# Designing a minibinder against a PC4 C-terminal domain protein

The target is the transcriptional coactivator p15 (PC4) C-terminal domain-containing protein from Methylobacteriaceae.

Target sequence: MPPLDRIVASVRRSTREDVRVILRERRGGVGVELRVAAAKNGRGPMVETPQGLRLPPERLPEVIAALQDAQRLAASLGLLPGPAKGTAGEE

Starting binder sequence: EEVSLSPKEWARFLRLVVRFVYKLREIKKRKGRKLTWKDFEKAVKEVVPDESKKMKAFANFFALLLFIILARAGGVEPNEDD

Predicted structure:
């Protein structure tokens, strides 16, 4: 079977750059990579660049926990959109 | 390139994460608009100015991950380029 190599999320961070979250299998197992993809001349296909980092699988639970804590803190501080039912967010 | 933090570096990083999120709130309150990646970059630079190159690289990586999470929730916007 081919090694896992799958983009699971992509977010535009600027007009010329996407940030991709990738599940990618390497010698140490499946890890999460975050890589910047860029369109060389401002349009056309995004091409993955080496800019980014890889989290090996043993570090993933710690990083996920830290991200969840940061997201909860951000929500409590009003950095996320308001509730889905339309209660006004903080201003 | 893989970057790994020691347990002591990790504990320090977690404290920086809290300071980072509070800095983001400060910026959002002052600007009165959704945060952009440029705001995240500013917040990182203010939180980690005296950290090692390894810690700065990991902080930037973490900030990108958090940016993705907040962008999918609709809480941030991409930078505007000219």
């Amino acid at each position: 079977m081919p090694p896992l190599d799958r983009i699971v999320a992509s977010v535009r961070r600027s007009t010329r750059e996407d940030v991709r979250v990738i599940l990618r299998e390497r010698r140490g197992g499946v890890g999460v990579e975050l890589r910047v993809a860029a369109a060389k001349n401002g349009r056309g296909p995004m091409v993955e660049t080496p800019q980014g980092l890889r989290l090996p699988p043993e570090r993933l639970p710690e990083v996920i926990a830290a991200l969840q804590d940061a997201q909860r803190l951000a929500a409590s501080l009003g950095l996320l959109p308001g509730p889905a039912k339309g209660t006004a967010g903080e201003e | 390139e893989e970057v790994s933090l020691s347990p002591k570096e990790w504990a320090r990083f977690l404290r920086l994460v809290v300071r980072f999120v509070y800095k983001l709130r400060e910026i959002k309150k002052r600007k009165g608009r959704k945060l952009t990646w440029k705001d995240f970059e500013k917040a990182v630079k203010e939180v980690v100015p005296d950290e090692s190159k390894k810690m700065k690289a990991f902080a930037n990586f973490f900030a990108l991950l958090l940016f993705i999470i907040l962008a999918r929730a609709g809480g941030v916007e991409p930078n505007e380029d000219d």

No laboratory measurements lie behind this account: the structures and every statement about binding are computational predictions.

## Design 1: F58Q + L65V

The reference, meaning the best design so far, was at first the starting binder. Both replacements fell on its third helix. Phe58 lay against the target's Leu55, and Leu65 sat between the target's Leu34 and Leu67.

The pair is predicted to impair binding, so the reference stayed unchanged. Val65 kept both leucine contacts, while Gln58 had only marginal contact with Leu55. A polar amide is probably a poorer partner for leucine than an aromatic ring, though the pair was never split.

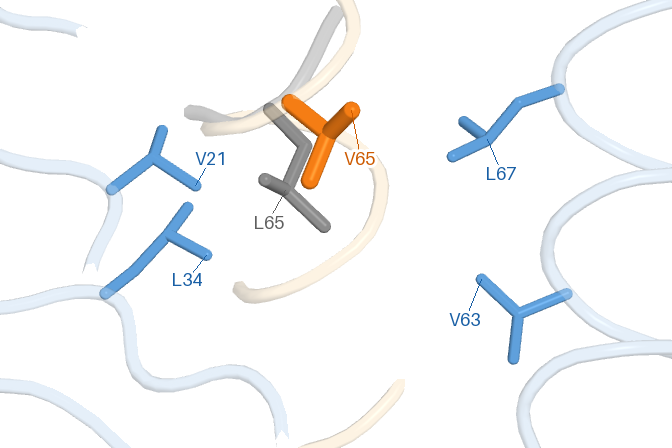
Close-up of L65V, with the old side chain in gray, the new one in orange and target residues Val21, Leu34, Val63 and Leu67 in blue. These views use one predicted model apiece and draw its polar contacts as dashes; the text counts only contacts that most of the models share.

## Design 2: N79E

Asn79 lies in the binder's C-terminal loop. Its backbone was hydrogen-bonded to the backbone of the target's Arg13, and the residue also rested on Ser14.

Replacing it with glutamate left predicted affinity essentially unchanged, and the reference was kept. Glu79 lost the hydrogen bond and made only slight contact with Arg13 and Ser14. The likely inference is that this loop contact carries little weight in the prediction.

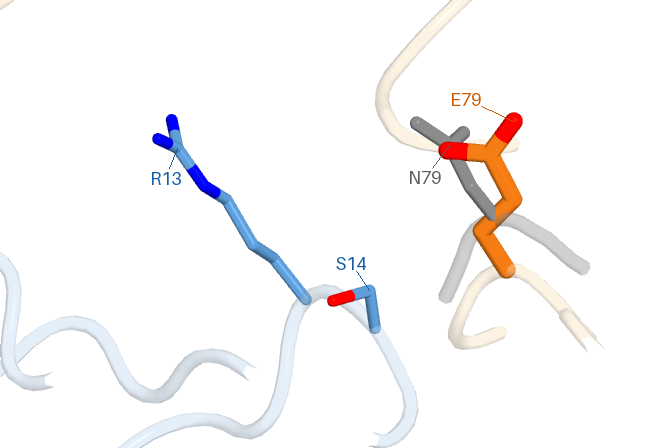
Close-up of N79E beside target residues Arg13 and Ser14.

## Design 3: S4D + L14K + F61G

Three regions changed at once. In the N-terminal loop, Ser4 hydrogen-bonded to the target's Arg59. On helix 1, Leu14 only grazed Ala66. On helix 3, Phe61 was in contact with the target's Leu34, Leu53 and Leu55.

Predicted binding is stronger with all three, and this design became the new reference. Asp4 formed a salt bridge with Arg59 and touched Pro56, although it also came close to the like-charged Glu58 of the target. Lys14 had no lasting contact, and Gly61 kept only traces of the contact with Leu34 and Leu53. Opposite charges at Asp4 and Arg59 offer a plausible reason for the gain, but the three effects cannot be separated.

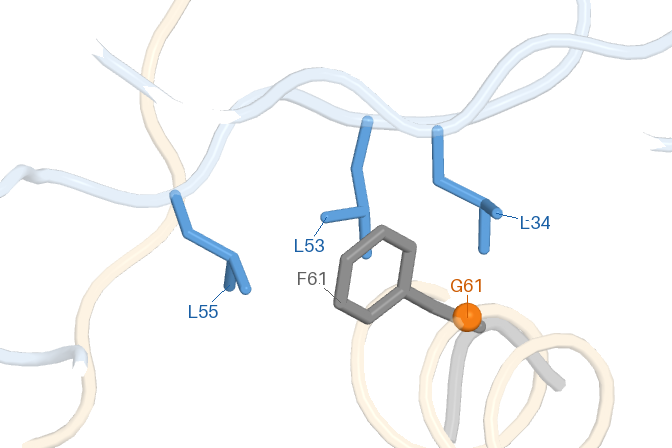
Close-up of F61G with target residues Leu34, Leu53 and Leu55.

## Design 4: L66M

Leu66, on helix 3, touched the target's Ala70. Methionine is also hydrophobic, but longer and more flexible.

The replacement is predicted to be tolerated, with no real change in rank, and it was not carried forward. Met66 kept the contact with Ala70 and added one with Leu67. Since one hydrophobic side chain took over from another, a similar result is unsurprising.

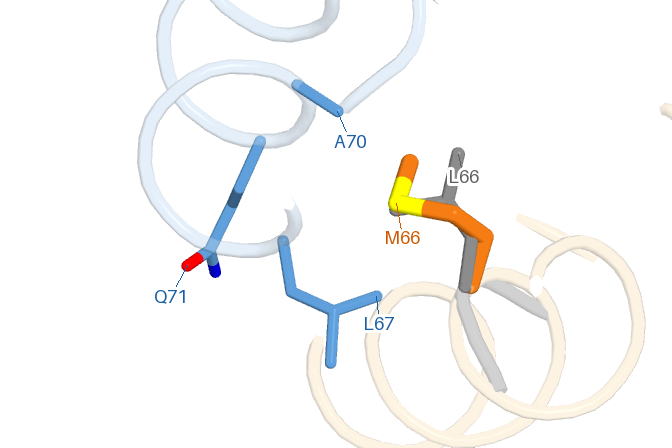
Close-up of L66M near target residues Ala70, Leu67 and Gln71.

## Design 5: F62K + G75N

Phe62, in the middle of helix 3, was set against the target's Ala66, Leu67 and Ala70. Gly75, in the loop that follows, made slight contact with Leu79, Leu80 and Pro81.

Together these replacements are predicted to be severely damaging, and the reference stood. Asn75 actually gained contacts: its side chain hydrogen-bonded to the backbone of Leu79 and it also touched Leu80. Lys62, by contrast, was left with only faint contacts to Val63, Ala66 and Leu67. A charged side chain probably suits this hydrophobic patch badly, though G75N may have contributed to the loss.

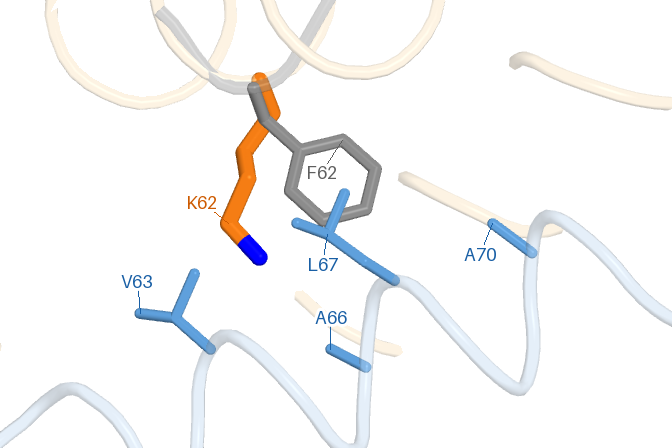
Close-up of F62K with target residues Val63, Ala66, Leu67 and Ala70.

## Design 6: L24K + R25F

These neighbors sit on helix 1. Leu24 was only marginally in contact with the target's Leu79, while Arg25 lay along Leu77.

The double replacement ranks far worse than the reference, which was retained. Lys24 had no more contact than leucine did, and Phe25 reached both Leu77 and Leu79. At the other end of the interface, the binder's Glu2 lost its salt bridge with Arg54. The added contact at Phe25 does not explain so large a drop, and neither replacement can be singled out.

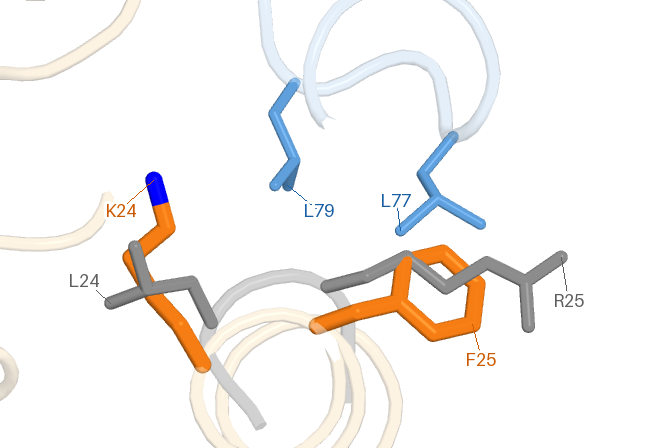
Close-up of L24K and R25F with target residues Leu77 and Leu79.

## Design 7: A57K

Ala57, near the start of helix 3, was just within reach of the target's Leu53. This time a single residue was exchanged, so any effect belongs to it.

Lysine here is predicted to improve binding, and A57K joined the reference. Lys57 made firm contact with Leu53. Lysine's long hydrocarbon chain can cover a leucine in a way that alanine's single methyl group cannot, which is the likely reason.

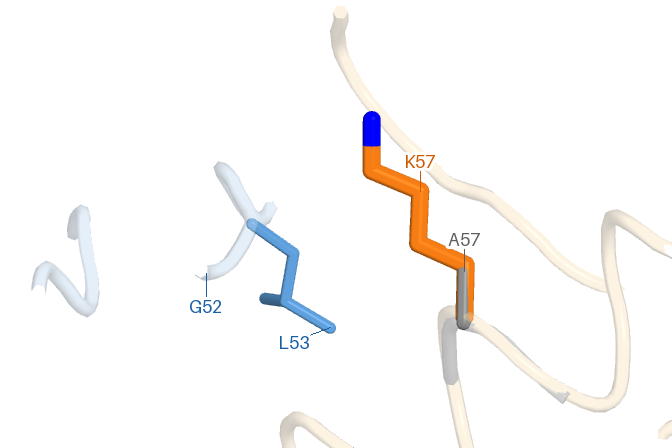
Close-up of A57K with target residues Gly52 and Leu53.

## Design 8: L66I + I68L

Both positions are on helix 3. Leu66 touched the target's Ala70, and Ile68 touched Val11 and Val19 on the target's strands. Each replacement swapped one branched hydrophobic side chain for another.

Predicted binding was about level with the reference, which did not change. Ile66 held on to Ala70, while Leu68 spread over Ala9, Ser10, Val11, Val19 and Val21. Against that, Lys57 lost Leu53 and Phe62 lost Ala70. These gains and losses may have offset one another.

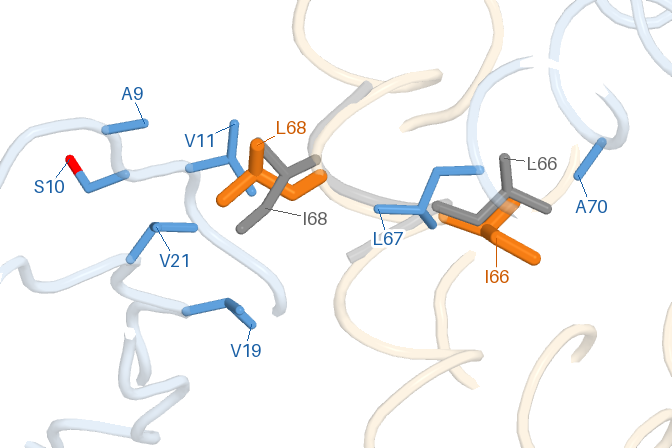
Close-up of L66I and I68L among target residues Ala9, Ser10, Val11, Val19, Val21, Leu67 and Ala70.

## Design 9: F62P + I69V

Phe62 was again in contact with the target's Ala66, Leu67 and Ala70. Ile69, farther along helix 3, touched Leu67 and Gln71.

Predicted affinity decreases with this pair, and the reference was left as it was. Val69 preserved both of its contacts, but Pro62 had none that lasted. The N-terminal loop also lost ground, including the salt bridge between the binder's Asp4 and the target's Arg59. Proline removes the aromatic ring and is generally unfavorable inside a helix, so it is the more likely culprit, although the two replacements were not tested apart.

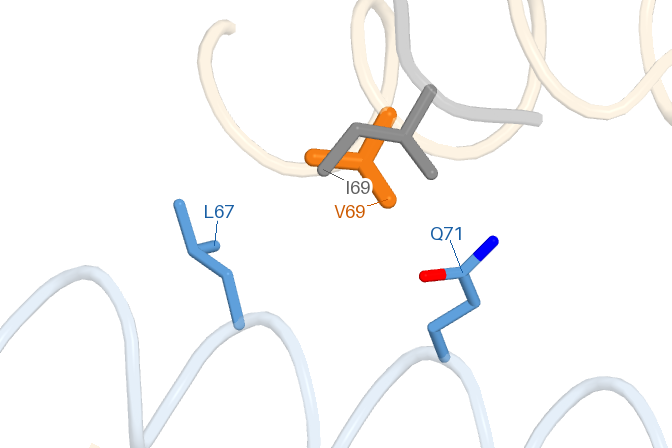
Close-up of I69V with target residues Leu67 and Gln71.

## Design 10: R25T + W37M

Arg25, on helix 1, touched the target's Leu77 and Leu79. Trp37, on helix 2, lay against the target's Arg13.

This combination is predicted to impair binding severely, and it was dropped. Thr25 had only weak contact with the two leucines. Met37 still touched Arg13 and added Val19, but the binder's Phe67 and Pro78 both lost their contacts with Arg13. The shorter threonine and the missing indole ring could each have contributed; this design cannot apportion the loss.

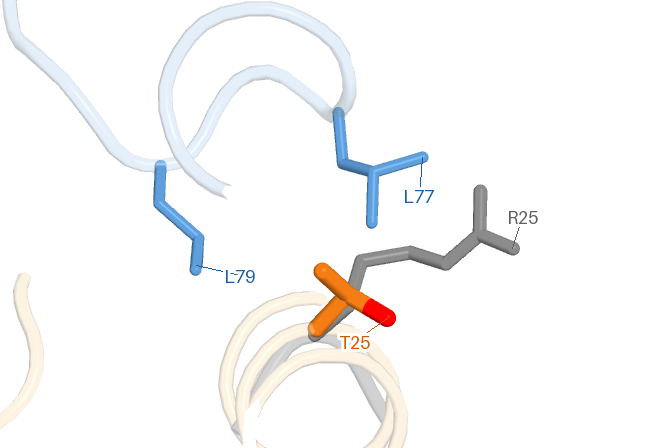
Close-up of R25T with target residues Leu77 and Leu79.

## Design 11: E80H + D81E

Both residues belong to the C-terminal loop. Glu80 brushed the target's Thr15, whereas Asp81 hydrogen-bonded to it.

The replacements are predicted to be tolerated together, ranking about even with the reference, which remained in place. His80 was no closer to Thr15 than glutamate had been, and Glu81 lost contact with the target altogether. It appears that the hydrogen bond to Thr15 adds little to predicted binding.

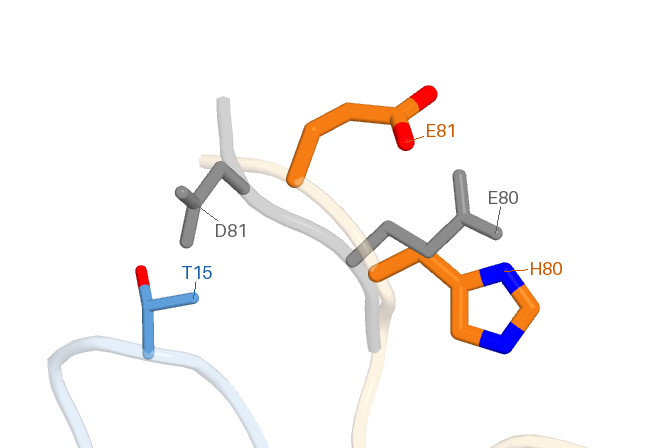
Close-up of E80H and D81E beside target residue Thr15.

## Design 12: W37F

Here the helix 2 tryptophan was replaced alone. Trp37 touched the target's Arg13, and phenylalanine keeps an aromatic ring but a smaller one.

Predicted binding is much weaker, and tryptophan was kept. Phe37 still touched Arg13, and the binder's Glu41 even gained a salt bridge with that arginine. However, Phe67 lost its contact with Arg13, and Leu70 lost Ala74. A likely reason is that the broad indole offers more surface to the arginine side chain than a single ring can.

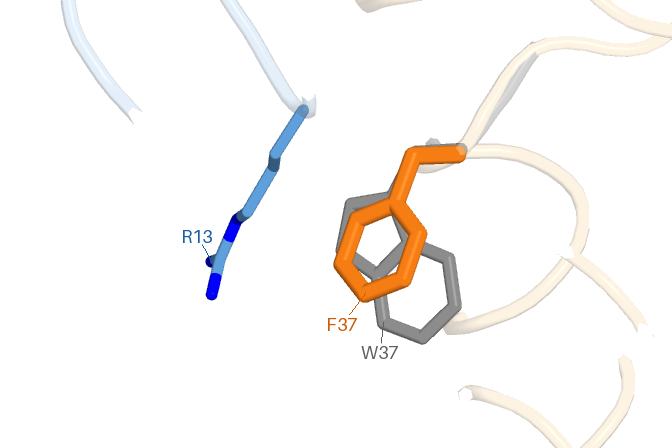
Close-up of W37F against target residue Arg13.

## Design 13: G61M

Gly61, on helix 3, came only slightly into contact with the target's Leu34 and Leu53. Methionine put a long hydrophobic side chain back at this position.

On its own, the replacement is predicted to be highly damaging, so glycine stayed. Yet Met61 touched Leu34, Leu53 and Leu55, which looks favorable on paper. The binder's Lys57 did lose its contact with Leu53, but the contacts as a whole do not explain the size of the drop.

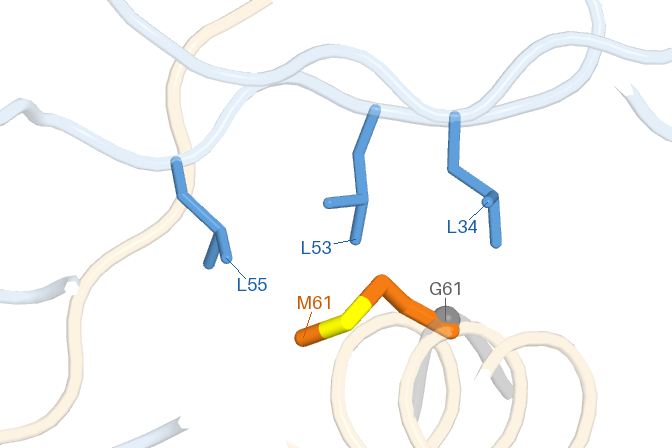
Close-up of G61M with target residues Leu34, Leu53 and Leu55.

## Design 14: G61Q + L65H

Gly61 was replaced again, now with a polar side chain. Leu65, which touched the target's Leu34 and Leu67, became histidine.

The pair ranks worse than the reference and was set aside. Gln61 contacted Leu53 and its side chain hydrogen-bonded to that residue's backbone, while His65 kept both leucines. Lys57 again lost Leu53. Histidine's polarity may suit a leucine-lined site poorly, but the data do not separate its effect from that of glutamine.

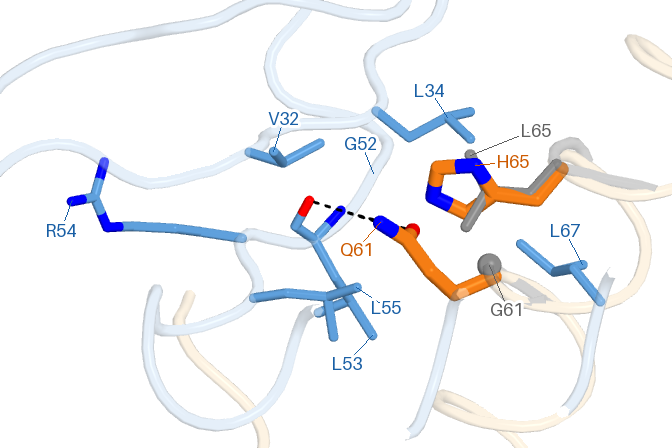
Close-up of G61Q and L65H near target residues Val32, Leu34, Gly52, Leu53, Arg54, Leu55 and Leu67.

## Design 15: V21F + F58W + P78D

Val21, on helix 1, touched the target's Ala70, Leu73 and Ala74. Phe58 was in contact with Leu55, and Pro78, in the C-terminal loop, with Arg12, Arg13 and Ser14.

Predicted affinity decreases sharply when all three change, and none was adopted. Phe21 added Leu79 to its contacts, and Trp58 reached Leu53, Leu55, Pro56, Arg59 and Val63. Asp78 kept only Arg12. Elsewhere, the backbone hydrogen bond between the binder's Val3 and the target's Arg54 was lost. Larger aromatic side chains thus brought more contacts without a better prediction, and the cause remains unresolved.

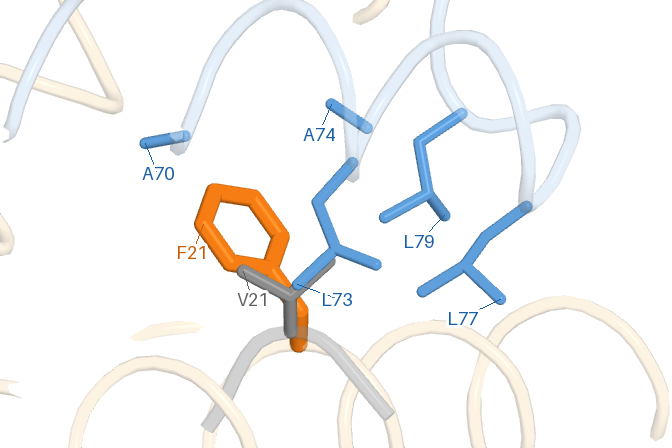
Close-up of V21F with target residues Ala70, Leu73, Ala74, Leu77 and Leu79.

## Design 16: L24V + L65I + E80L

Leu24 and Glu80 were both peripheral, with slight contact to the target's Leu79 and Thr15 respectively. Leu65 was the buried member of the trio, against Leu34 and Leu67.

The set is predicted to be strongly damaging, leaving the reference unaltered. Val24 made firmer contact with Leu79, Ile65 kept both leucines, and Leu80 remained marginal. Losses appeared elsewhere: Trp10 came away from Ala66, Phe67 from Arg13 and Leu70 from Ala74. The contacts at the replaced positions do not account for the result.

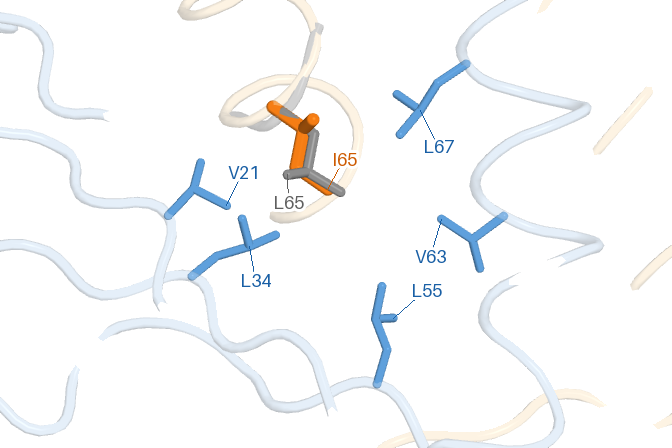
Close-up of L65I with target residues Val21, Leu34, Leu55, Val63 and Leu67.

## Design 17: E2S + F58H + L65V

Glu2, in the N-terminal loop, formed a salt bridge with the target's Arg54 and also touched Pro56. Phe58 rested on Leu55, and Leu65 on Leu34 and Leu67.

Predicted binding is weaker for this trio, and the reference held. Ser2 retained only Pro56, His58 was reduced to a slight contact with Leu53, and Val65 kept its two leucines. Smaller or more polar side chains at positions 2 and 58 probably gave up useful contact, though their shares are unknown.

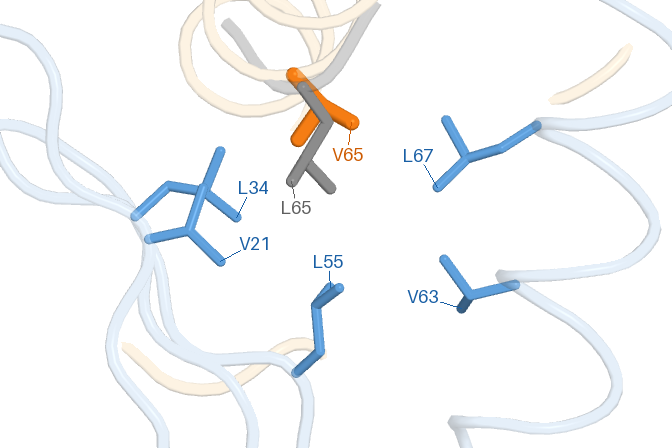
Close-up of L65V with target residues Val21, Leu34, Leu55, Val63 and Leu67.

## Design 18: E2Y + V3D

Both replacements were in the N-terminal loop. Glu2 had its salt bridge with the target's Arg54 and a contact with Pro56; Val3 shared a backbone hydrogen bond with Arg54.

The pair is predicted to be advantageous and was carried forward. Tyr2 touched Arg54, Leu55, Pro56 and Pro57, and its side chain hydrogen-bonded to the backbone of Val30. Asp3 kept the backbone pairing, added a side-chain hydrogen bond to the backbone of Arg54 and touched Leu53. Tyrosine combines an aromatic ring with a polar hydroxyl, which plausibly suits this mixed surface, but the two contributions were not separated.

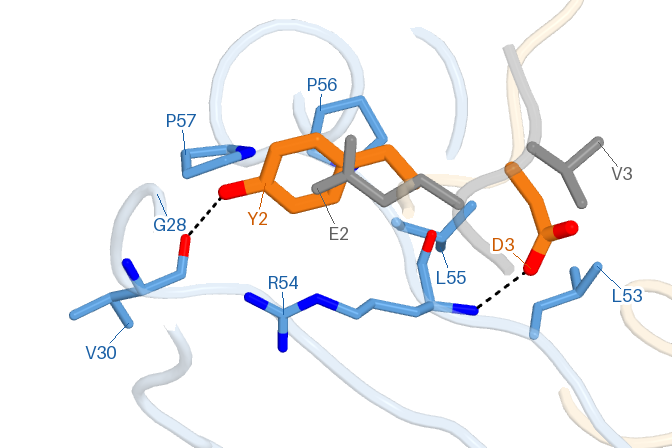
Close-up of E2Y and V3D with target residues Gly28, Val30, Leu53, Arg54, Leu55, Pro56 and Pro57.

## The final design

The last reference was the best overall. It carries E2Y, V3D, S4D, L14K, A57K and F61G, and is predicted to bind far better than the starting binder.

Final binder sequence: EYDDLSPKEWARFKRLVVRFVYKLREIKKRKGRKLTWKDFEKAVKEVVPDESKKMKKFANGFALLLFIILARAGGVEPNEDD

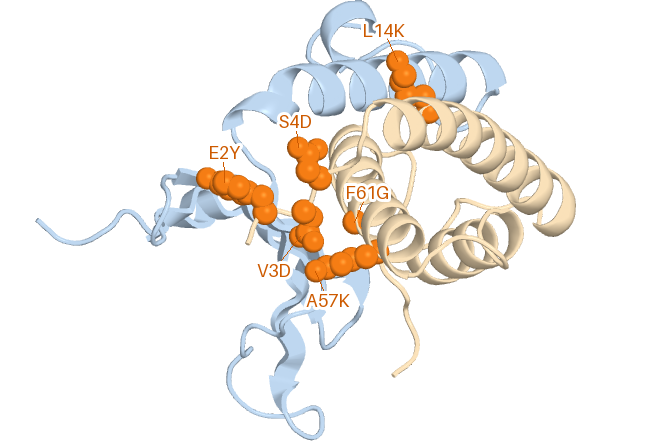
The whole final complex, with the target in pale blue, the binder in pale orange and the side chains that differ from the start as orange spheres.

## What this target wants from a binder

The predictions favor a hydrophobic third helix against the target's leucines, valines and alanines. Phe62 belongs at its center: lysine and proline both ranked worse there, each with a companion change. Phe58 and Leu65 also look worth keeping, but their replacements were never tested alone. Leu66 is more forgiving, since methionine was tolerated.

More contact is not automatically better. Glycine at position 61 is favored over methionine, a comparison made in isolation, even though methionine touched more of the target. Lysine at position 57 has equally direct support, as its long chain covers the target's Leu53.

On helix 2, the predictions call for tryptophan against the target's Arg13; even phenylalanine was a costly substitute. On helix 1, keeping Leu24 and Arg25 is the cautious choice, because every design that altered them ranked far worse, always alongside other changes.

The N-terminal loop favors polar and acidic groups near the target's arginines: Asp4 for Arg59 and Asp3 for the backbone of Arg54, with Tyr2 covering the neighboring leucine and prolines. These came in as parts of successful combinations, so their individual worth is uncertain. The C-terminal loop matters less at Asn79, and the joint change at Glu80 and Asp81 was also tolerated.

The main things to avoid are charge or proline at position 62, bulk at position 61 and a smaller side chain in place of Trp37.